Client: The target is a carrier domain-containing protein from Streptomyces, possibly just one domain of it: MDARDSGVNRAQKQPSDADRLVVVITDAWEQVLGHHDFGLDDWFFDVGGDSLQLIRVHAILSRELPSWNITISDLYTYPSINDLIPVLSKEPEDGSAEEASAHAPA

The starting minibinder is: QPEYSEEELAELSEEDRKELAIMDKFDELLDEMFREELRELARRGKDADSREAIKKIRRKVRKKVLEIFKDPFQEELDKIFQ

A model of the two together, with the target as the first chain:
């Protein structure tokens, strides 16, 4: 977000990061579940998902979003897209300093 | 507990099988805590007799348990890579 939006030209995260996360995560769910009958507030486990399929979602997201350091624990703890996005959006700043240091690649 | 085919389990790497086993153990804990929550509601004269009421209670229990136990869950996963 460099200069053109409603005065949000300062060095904040780009709005497209959250939009991209929604698109990529939604596509991963659809690919694994085999359907698109869910909304952003639905829990993965309420719309036909199980733990094996969550591992498959994690594999897709790790490949498509490698810089986001998404863990299976994140997906299990925040099982809706809307609950997950805020966790990922702030992950590089403070949550990763205390929690993710134990989860970061060595 | 979800049911997996033998073919699905056979395709998993060793690390994936360990992750699955950890998640299955947490699912068992969540199940036990869910049943306890239902018993407490029954003692207060309240029943969960619709699908939506049941889902709401499961979500509440899950948030409570994982807020307390998310660090142990991640610690078990980290042991896989030692």
């Amino acid at each position: 977000m460099d200069a053109r939006d409603s005065g949000v030209n300062r060095a904040q995260k780009q709005p497209s990061d959250a939009d991209r996360l929604v698109v990529v995560i939604t596509d991963a769910w659809e690919q694994v579940l085999g359907h698109h009958d869910f909304g952003l507030d639905d829990w993965f486990f309420d719309v036909g998902g199980d733990s094996l399929q969550l591992i498959r979602v994690h594999a897709i997201l790790s490949r498509e979003l490698p810089s986001w350091n998404i863990t299976i624990s994140d997906l299990y703890t925040y099982p809706s897209i809307n609950d997950l996005i805020p966790v990922l959006s702030k992950e590089p700043e403070d949550g990763s300093a205390e929690e993710a240091s134990a989860h970061a690649p060595a | 507990q979800p049911e997996y085919s033998e073919e699905e389990l056979a395709e998993l790497s060793e690390e994936d099988r360990k992750e699955l086993a950890i998640m299955d153990k947490f699912d068992e804990l969540l199940d036990e805590m869910f049943r306890e929550e239902l018993r407490e509601l029954a003692r207060r004269g309240k029943d969960a007799d619709s699908r939506e009421a049941i889902k709401k209670i499961r979500r509440k229990v899950r948030k409570k348990v994982l807020e307390i136990f998310k660090d142990p869950f991640q610690e078990e996963l980290d042991k896989i890579f030692q």

Consultant: However plausible they seem, all the structures and binding effects here are predictions, not measurements.

Client: Would R59Q with E67A be a step backward for this binder?

Consultant: Yes, predicted binding worsens. Both sit in the binder's third helix. R59 rests against target W43 and forms a salt bridge with target D46; neutral glutamine keeps only the tryptophan contact. Position 67 has no lasting contact either way, so the lost bridge is a plausible cause here, though it is not tested alone.

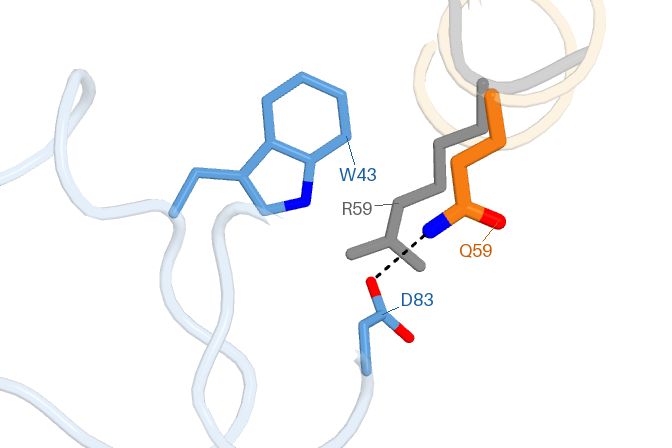
R59Q near target W43 and D83, with the old side chain gray, the new one orange and target residues blue. The close-ups each come from a single predicted structure, whose polar contacts are dashed; a bond that most other predictions lack is treated as absent in the text.

Client: Is a design with E8R, F26Y, E52A and L66M expected to keep, gain or lose binding?

Consultant: Likely to gain, and it becomes the incumbent. In the first helix, R8 keeps the contact with target L52 and adds a salt bridge to target D50, despite the like charge of target R56 nearby. Y26, in the second helix, still meets target Y76; M66, in the third, still covers target Y76 and T77; binder position 52 makes no steady contact. Binder K70 and Q74 also engage. The new bridge may help, but the four replacements share the credit.

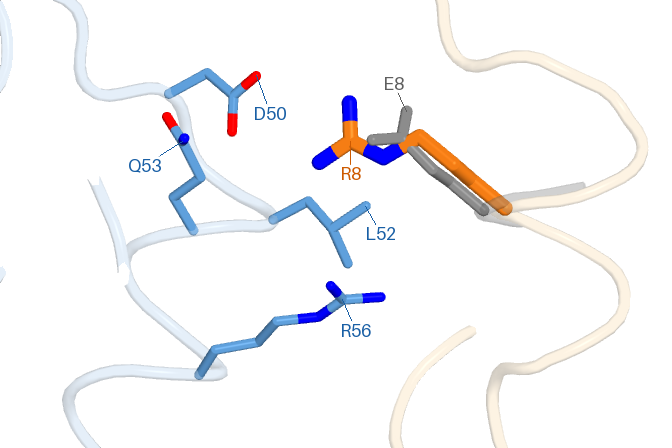
E8R with target D50, L52, Q53 and R56.

Client: I'd welcome your opinion on whether K70Y with Q74T pushes affinity up or down.

Consultant: Far down, by prediction. In the third helix, K70 has a backbone hydrogen bond with target S73 and leans on target T77; tyrosine trades these for packing on that serine and a hydrogen bond to target D74. Binder Q74 reaches target T71 and bonds to the backbone of target S73, which the shorter threonine only grazes. Both original side chains may suit this polar patch through their flexible reach.

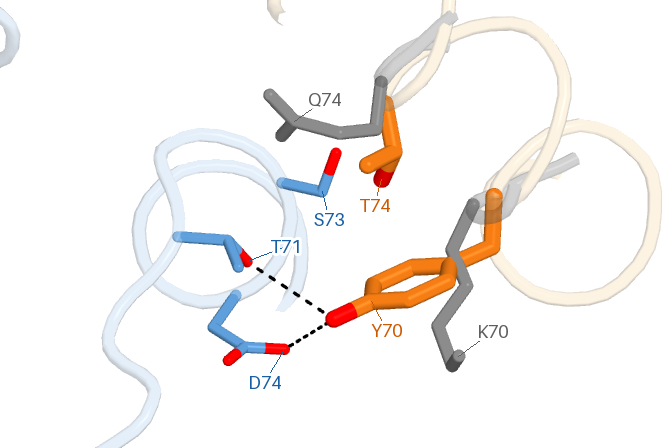
K70Y and Q74T with target T71, S73 and D74.

Client: Would L20A with R59E set the binder back?

Consultant: Yes, severely: no reliable bound arrangement is predicted. L20, in the second helix, nestles against target S51, L52 and I55, and alanine removes most of that hydrophobic bulk. R59 touches target W43 in this incumbent, and glutamate there would bring negative charge near target D46. Either could be responsible.

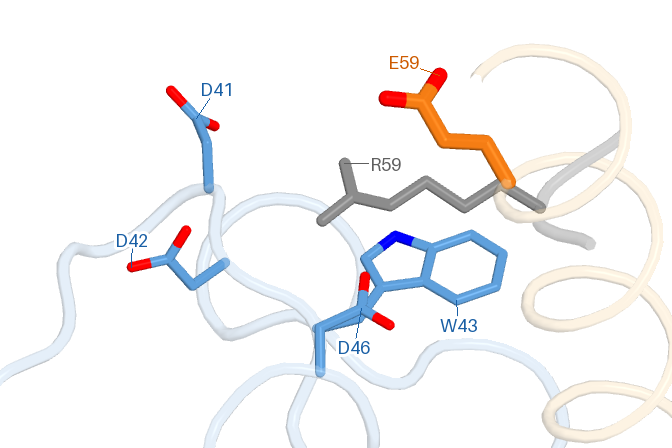
R59E beside target D41, D42, W43 and D46.

Client: Should D16Q with L20R keep, gain or lose binding?

Consultant: Likely to lose it. In the second helix, Q16 settles against target I55, which the aspartate only brushes. R20 retains that isoleucine but gives up target S51 and L52, and binder R8 loses its salt bridge. A charged group is probably a poor substitute for leucine on this greasy surface.

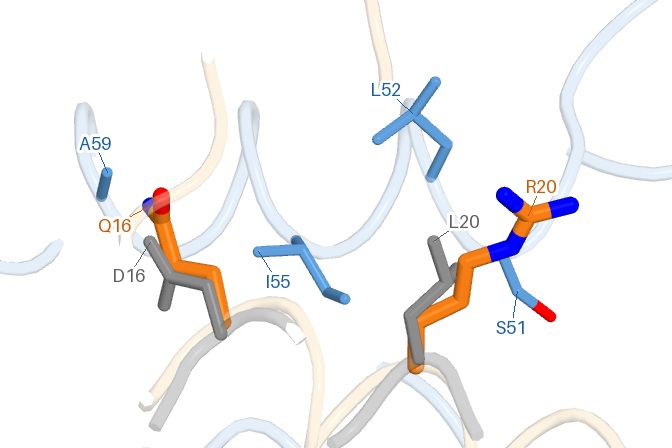
L20R and D16Q with target S51, L52, I55 and A59.

Client: Does R59E with F73L push affinity up or down?

Consultant: Sharply down in the prediction, with no dependable pose. Binder F73, in the third helix, lies against target S73 and Y76, and leucine is smaller but still hydrophobic. Both designs containing E59 fare this way, which suggests repulsion from the acidic patch around target D46 and leaves the leucine's effect open.

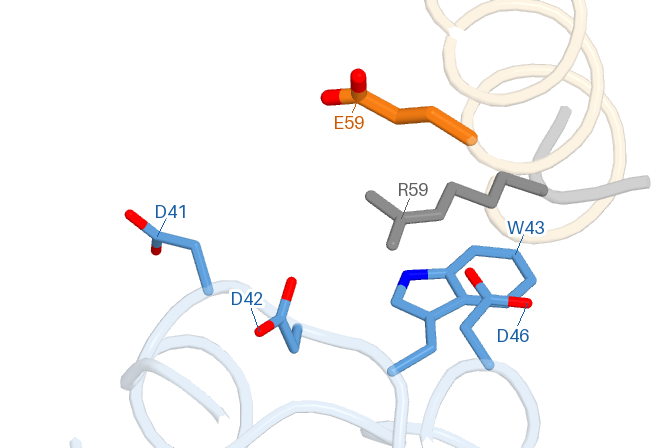
R59E near target D41, D42, W43 and D46.

Client: Would L12F, L30H, K70N and F73L together be a step backward?

Consultant: Yes, a long one; the modelled complex becomes too uncertain to read. In the incumbent, loop residue L12 touches target L52, second-helix L30 and third-helix F73 meet target Y76, and K70 holds target S73 and T77. Changes in size or polarity at so many sites leave no single culprit.

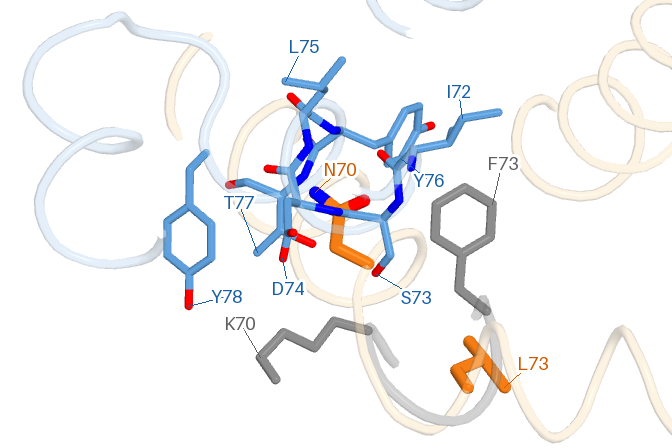
K70N and F73L along target residues I72 through Y78.

Client: I would be grateful to learn whether Y26I with R59M is expected to keep, gain or lose binding.

Consultant: Likely to lose a great deal. I26 still touches target Y76, though without an aromatic ring. M59 leaves target W43 for target P79 and D83, while binder D27 and K70 lose backbone hydrogen bonds. The damage seems to spread beyond the replaced residues.

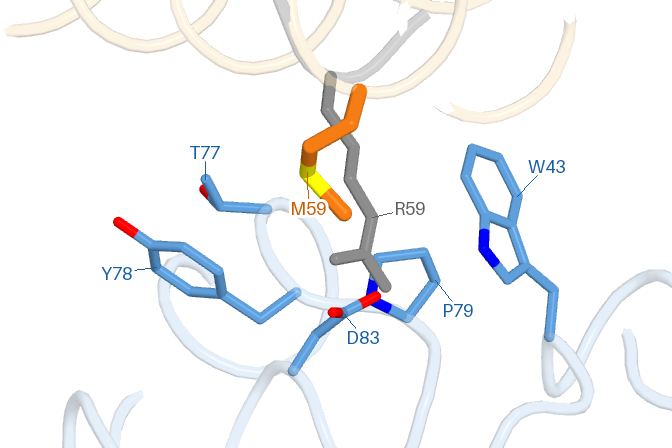
R59M with target W43, T77, Y78, P79 and D83.

Client: Which way does R59Q with Q74R move affinity?

Consultant: Steeply down, as computed. Q59 preserves the contact with target W43, but R74 finds no stable partner where glutamine engages target T71 and S73. Binder L30 and R62 also slip off target Y76. Losing the glutamine's hold is a reasonable suspect, though the replacements arrive together.

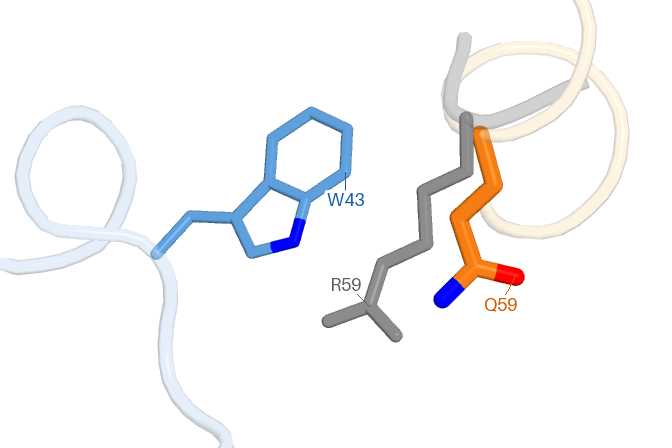
R59Q beside target W43.

Client: Would Y4F, Y26W, R62N and F73Y cost the binder ground?

Consultant: Yes, a lot: the prediction offers no trustworthy pose. Y4, in the opening loop, hydrogen-bonds to the backbone of target L52, and phenylalanine lacks its hydroxyl. Third-helix R62 spans target W43, Y76 and P79, perhaps too far for asparagine. W26 and Y73 both add bulk beside target Y76. Any of these might contribute.

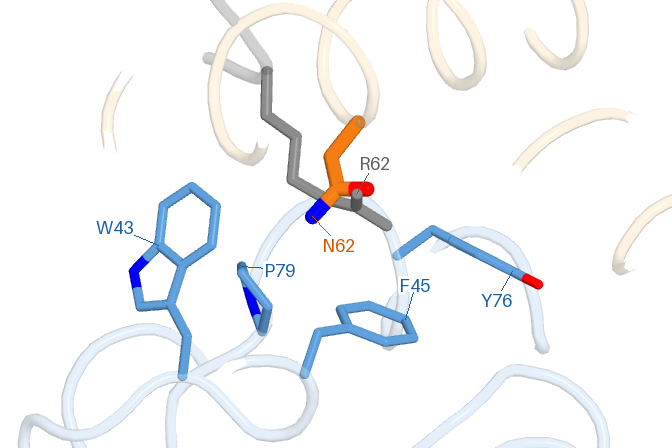
R62N with target W43, F45, Y76 and P79.

Client: Is R62H with F73L expected to keep, gain or lose binding?

Consultant: Likely to gain, making this the new incumbent. H62 packs less against target Y76 but keeps the hydrogen bond to its backbone, plus contact with target W43 and P79, where a compact ring may fit well. L73 retains target S73 and Y76, so leucine is evidently acceptable here. Binder K63 gains a salt bridge to target D83, and K70 now rests on target D74 and Y78.

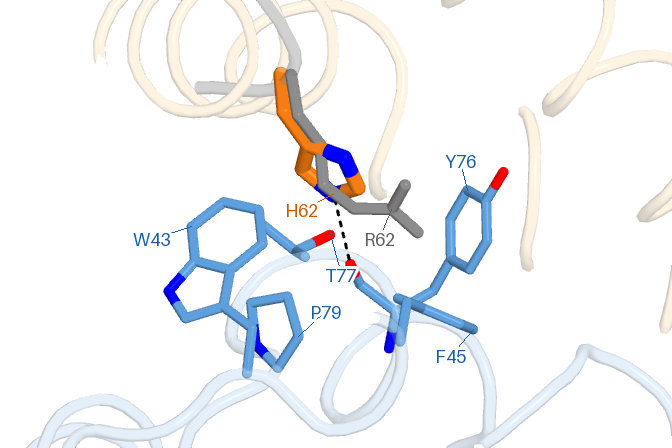
R62H with target W43, F45, Y76, T77 and P79.

Client: What is your view of K70R with L73A: affinity up or down?

Consultant: Far down, with no credible complex predicted. Binder K70 now forms a salt bridge with target D74 amid target S73, T77 and Y78. Arginine keeps the charge, but its broader tip may not fit. Alanine, meanwhile, would remove most of the packing that L73 gives target Y76.

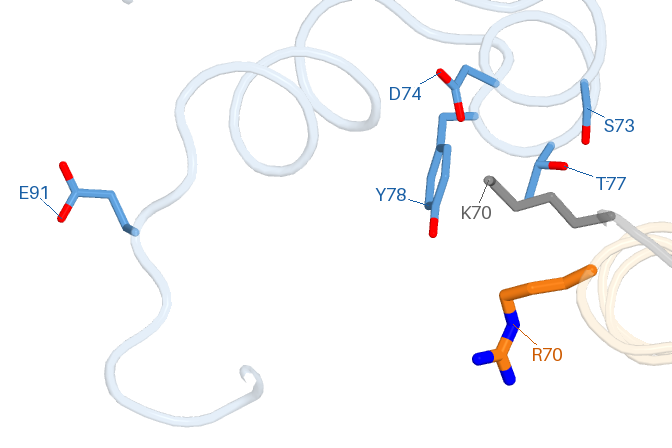
K70R with target S73, D74, T77, Y78 and E91.

Client: Would L20E, M23R, K70R and Q74M be a step backward?

Consultant: Yes, a large one, and the predicted pose is unreliable. Binder L20 and its second-helix neighbor M23 cover a largely hydrophobic surface including target L52, I55 and I72, where burying charges should be costly. Methionine also cannot reproduce the hydrogen bonding of binder Q74 to target S73, and the lysine at 70 is disturbed again.

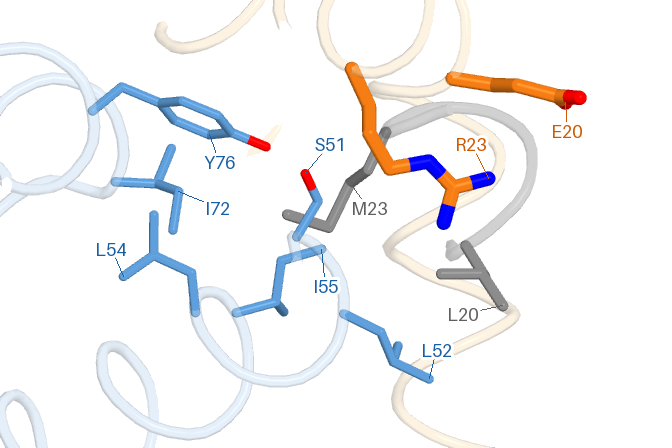
M23R and L20E with target S51, L52, L54, I55, I72 and Y76.

Client: Should I expect D16E with L77F to keep, gain or lose binding?

Consultant: Likely to keep it, so the incumbent stays. The longer E16 reaches target I55, and F77, late in the third helix, adds target S73 to the leucine's contact with target I72. However, binder L20 and M23 shed some packing and K63 loses its salt bridge, so gains and losses may cancel.

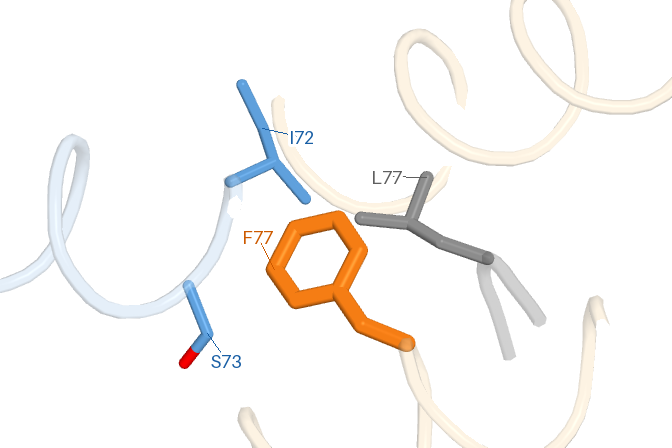
L77F with target I72 and S73.

Client: Does Y26E with K55R raise or lower affinity?

Consultant: It lowers predicted affinity greatly, leaving no convincing pose. Binder K55, in the third helix, only skims target D46, and arginine keeps its charge. Exchanging the Y26 ring for a carboxylate against target Y76 looks more disruptive, though that is an inference.

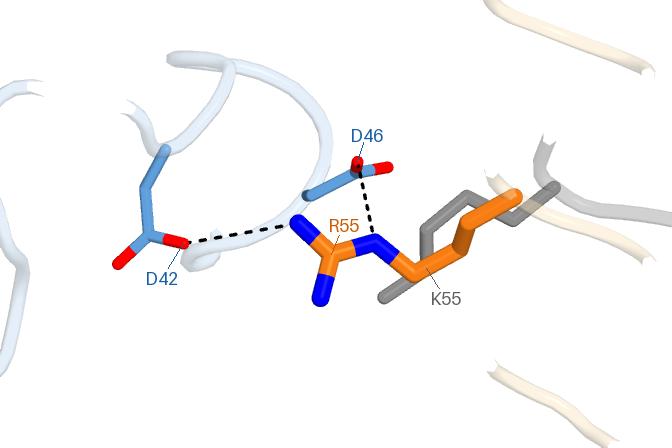
K55R with target D42 and D46.

Client: Would M23L with R59Q be a step backward?

Consultant: No, a predicted step forward, and it becomes the incumbent. L23 lets go of target L54 but keeps target S51, I55, I72 and Y76, staying suitably hydrophobic. Q59 remains on target W43 and replaces the arginine's salt bridge to target D46 with a hydrogen bond, while binder R58 takes over the bridge. That handover may explain why glutamine works here after appearing in weaker designs, though L23 could supply the gain.

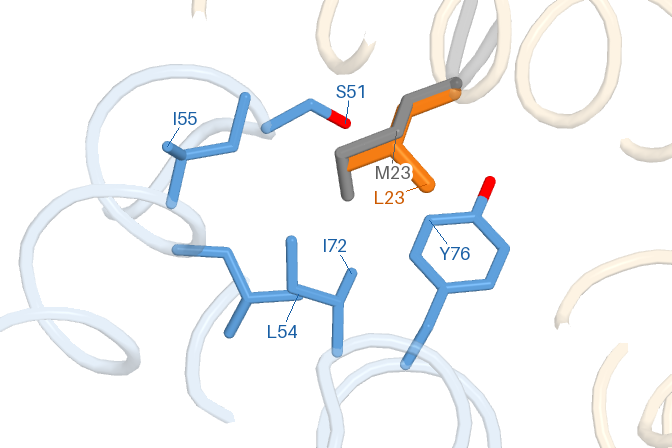
M23L with target S51, L54, I55, I72 and Y76.

Client: Is the K18Q and Q74R variant expected to keep, gain or lose binding?

Consultant: Likely to lose heavily, with no well-defined complex. K18, in the second helix, has no persistent target contact, whereas binder Q74 hydrogen-bonds to target T71 and the backbone of target S73. Suspicion falls on the arginine, which probably cannot match the neutral amide's geometry.

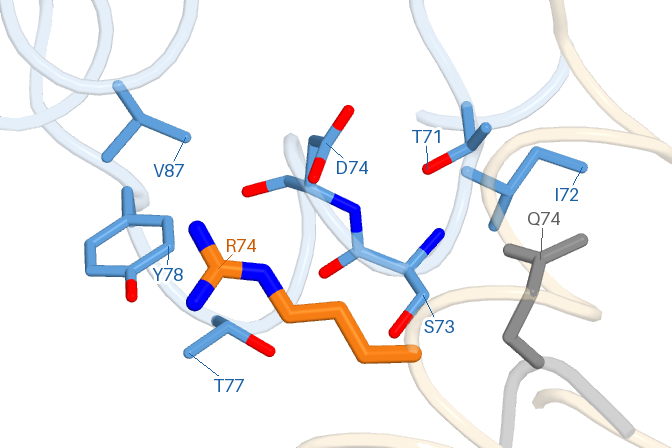
Q74R near target T71, S73 and D74.

Client: I'd welcome your opinion on whether D16E with K64A moves affinity up or down.

Consultant: Far down, according to the prediction. E16 again reaches target I55, and third-helix position 64 has no regular contact before or after. Yet the binder shifts: its Y4 leaves target D50, and its L20 and D27 lose their hold on target S51. D16E also appears in a design that holds level, and the local contacts do not explain this drop.

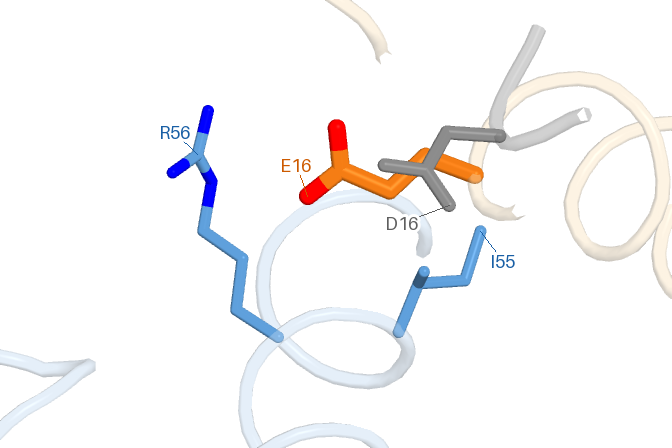
D16E with target I55 and R56.

Client: Which design comes out best?

Consultant: The one carrying E8R, M23L, F26Y, E52A, R59Q, R62H, L66M and F73L. It has a confidently modelled interface and is predicted to bind far better than the start: QPEYSEERLAELSEEDRKELAILDKYDELLDEMFREELRELARRGKDADSRAAIKKIRQKVHKKVMEIFKDPLQEELDKIFQ

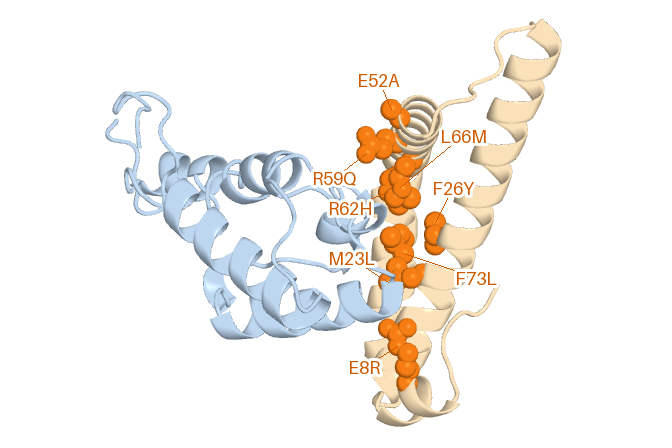
The final complex, with the target pale blue, the binder pale orange and side chains that differ from the start as orange spheres.

Client: What does this target want from a binder?

Consultant: The predictions favor hydrophobic cover for target L52, I55, I72 and Y76: leucines at binder positions 12, 20, 23, 30 and 73, an aromatic ring at 26, methionine at 66, and leucine or phenylalanine at 77.

Around that, they favor well-placed polar groups. Binder R8, R58, K63 and K70 pair with target D50, D46, D83 and D74, respectively. Binder D27 and H62 hydrogen-bond to target Y76, and binder Q74 to target T71 and S73. Position 59 should rest on target W43, as arginine, or as glutamine when R58 supplies the nearby charge.

They disfavor charges at binder positions 20, 23 and 26, glutamate at 59, alanine in place of L20 or L73, and any of the tested replacements for K70 or Q74. Because every design changes several residues, these are patterns across predictions, with no single replacement's effect established.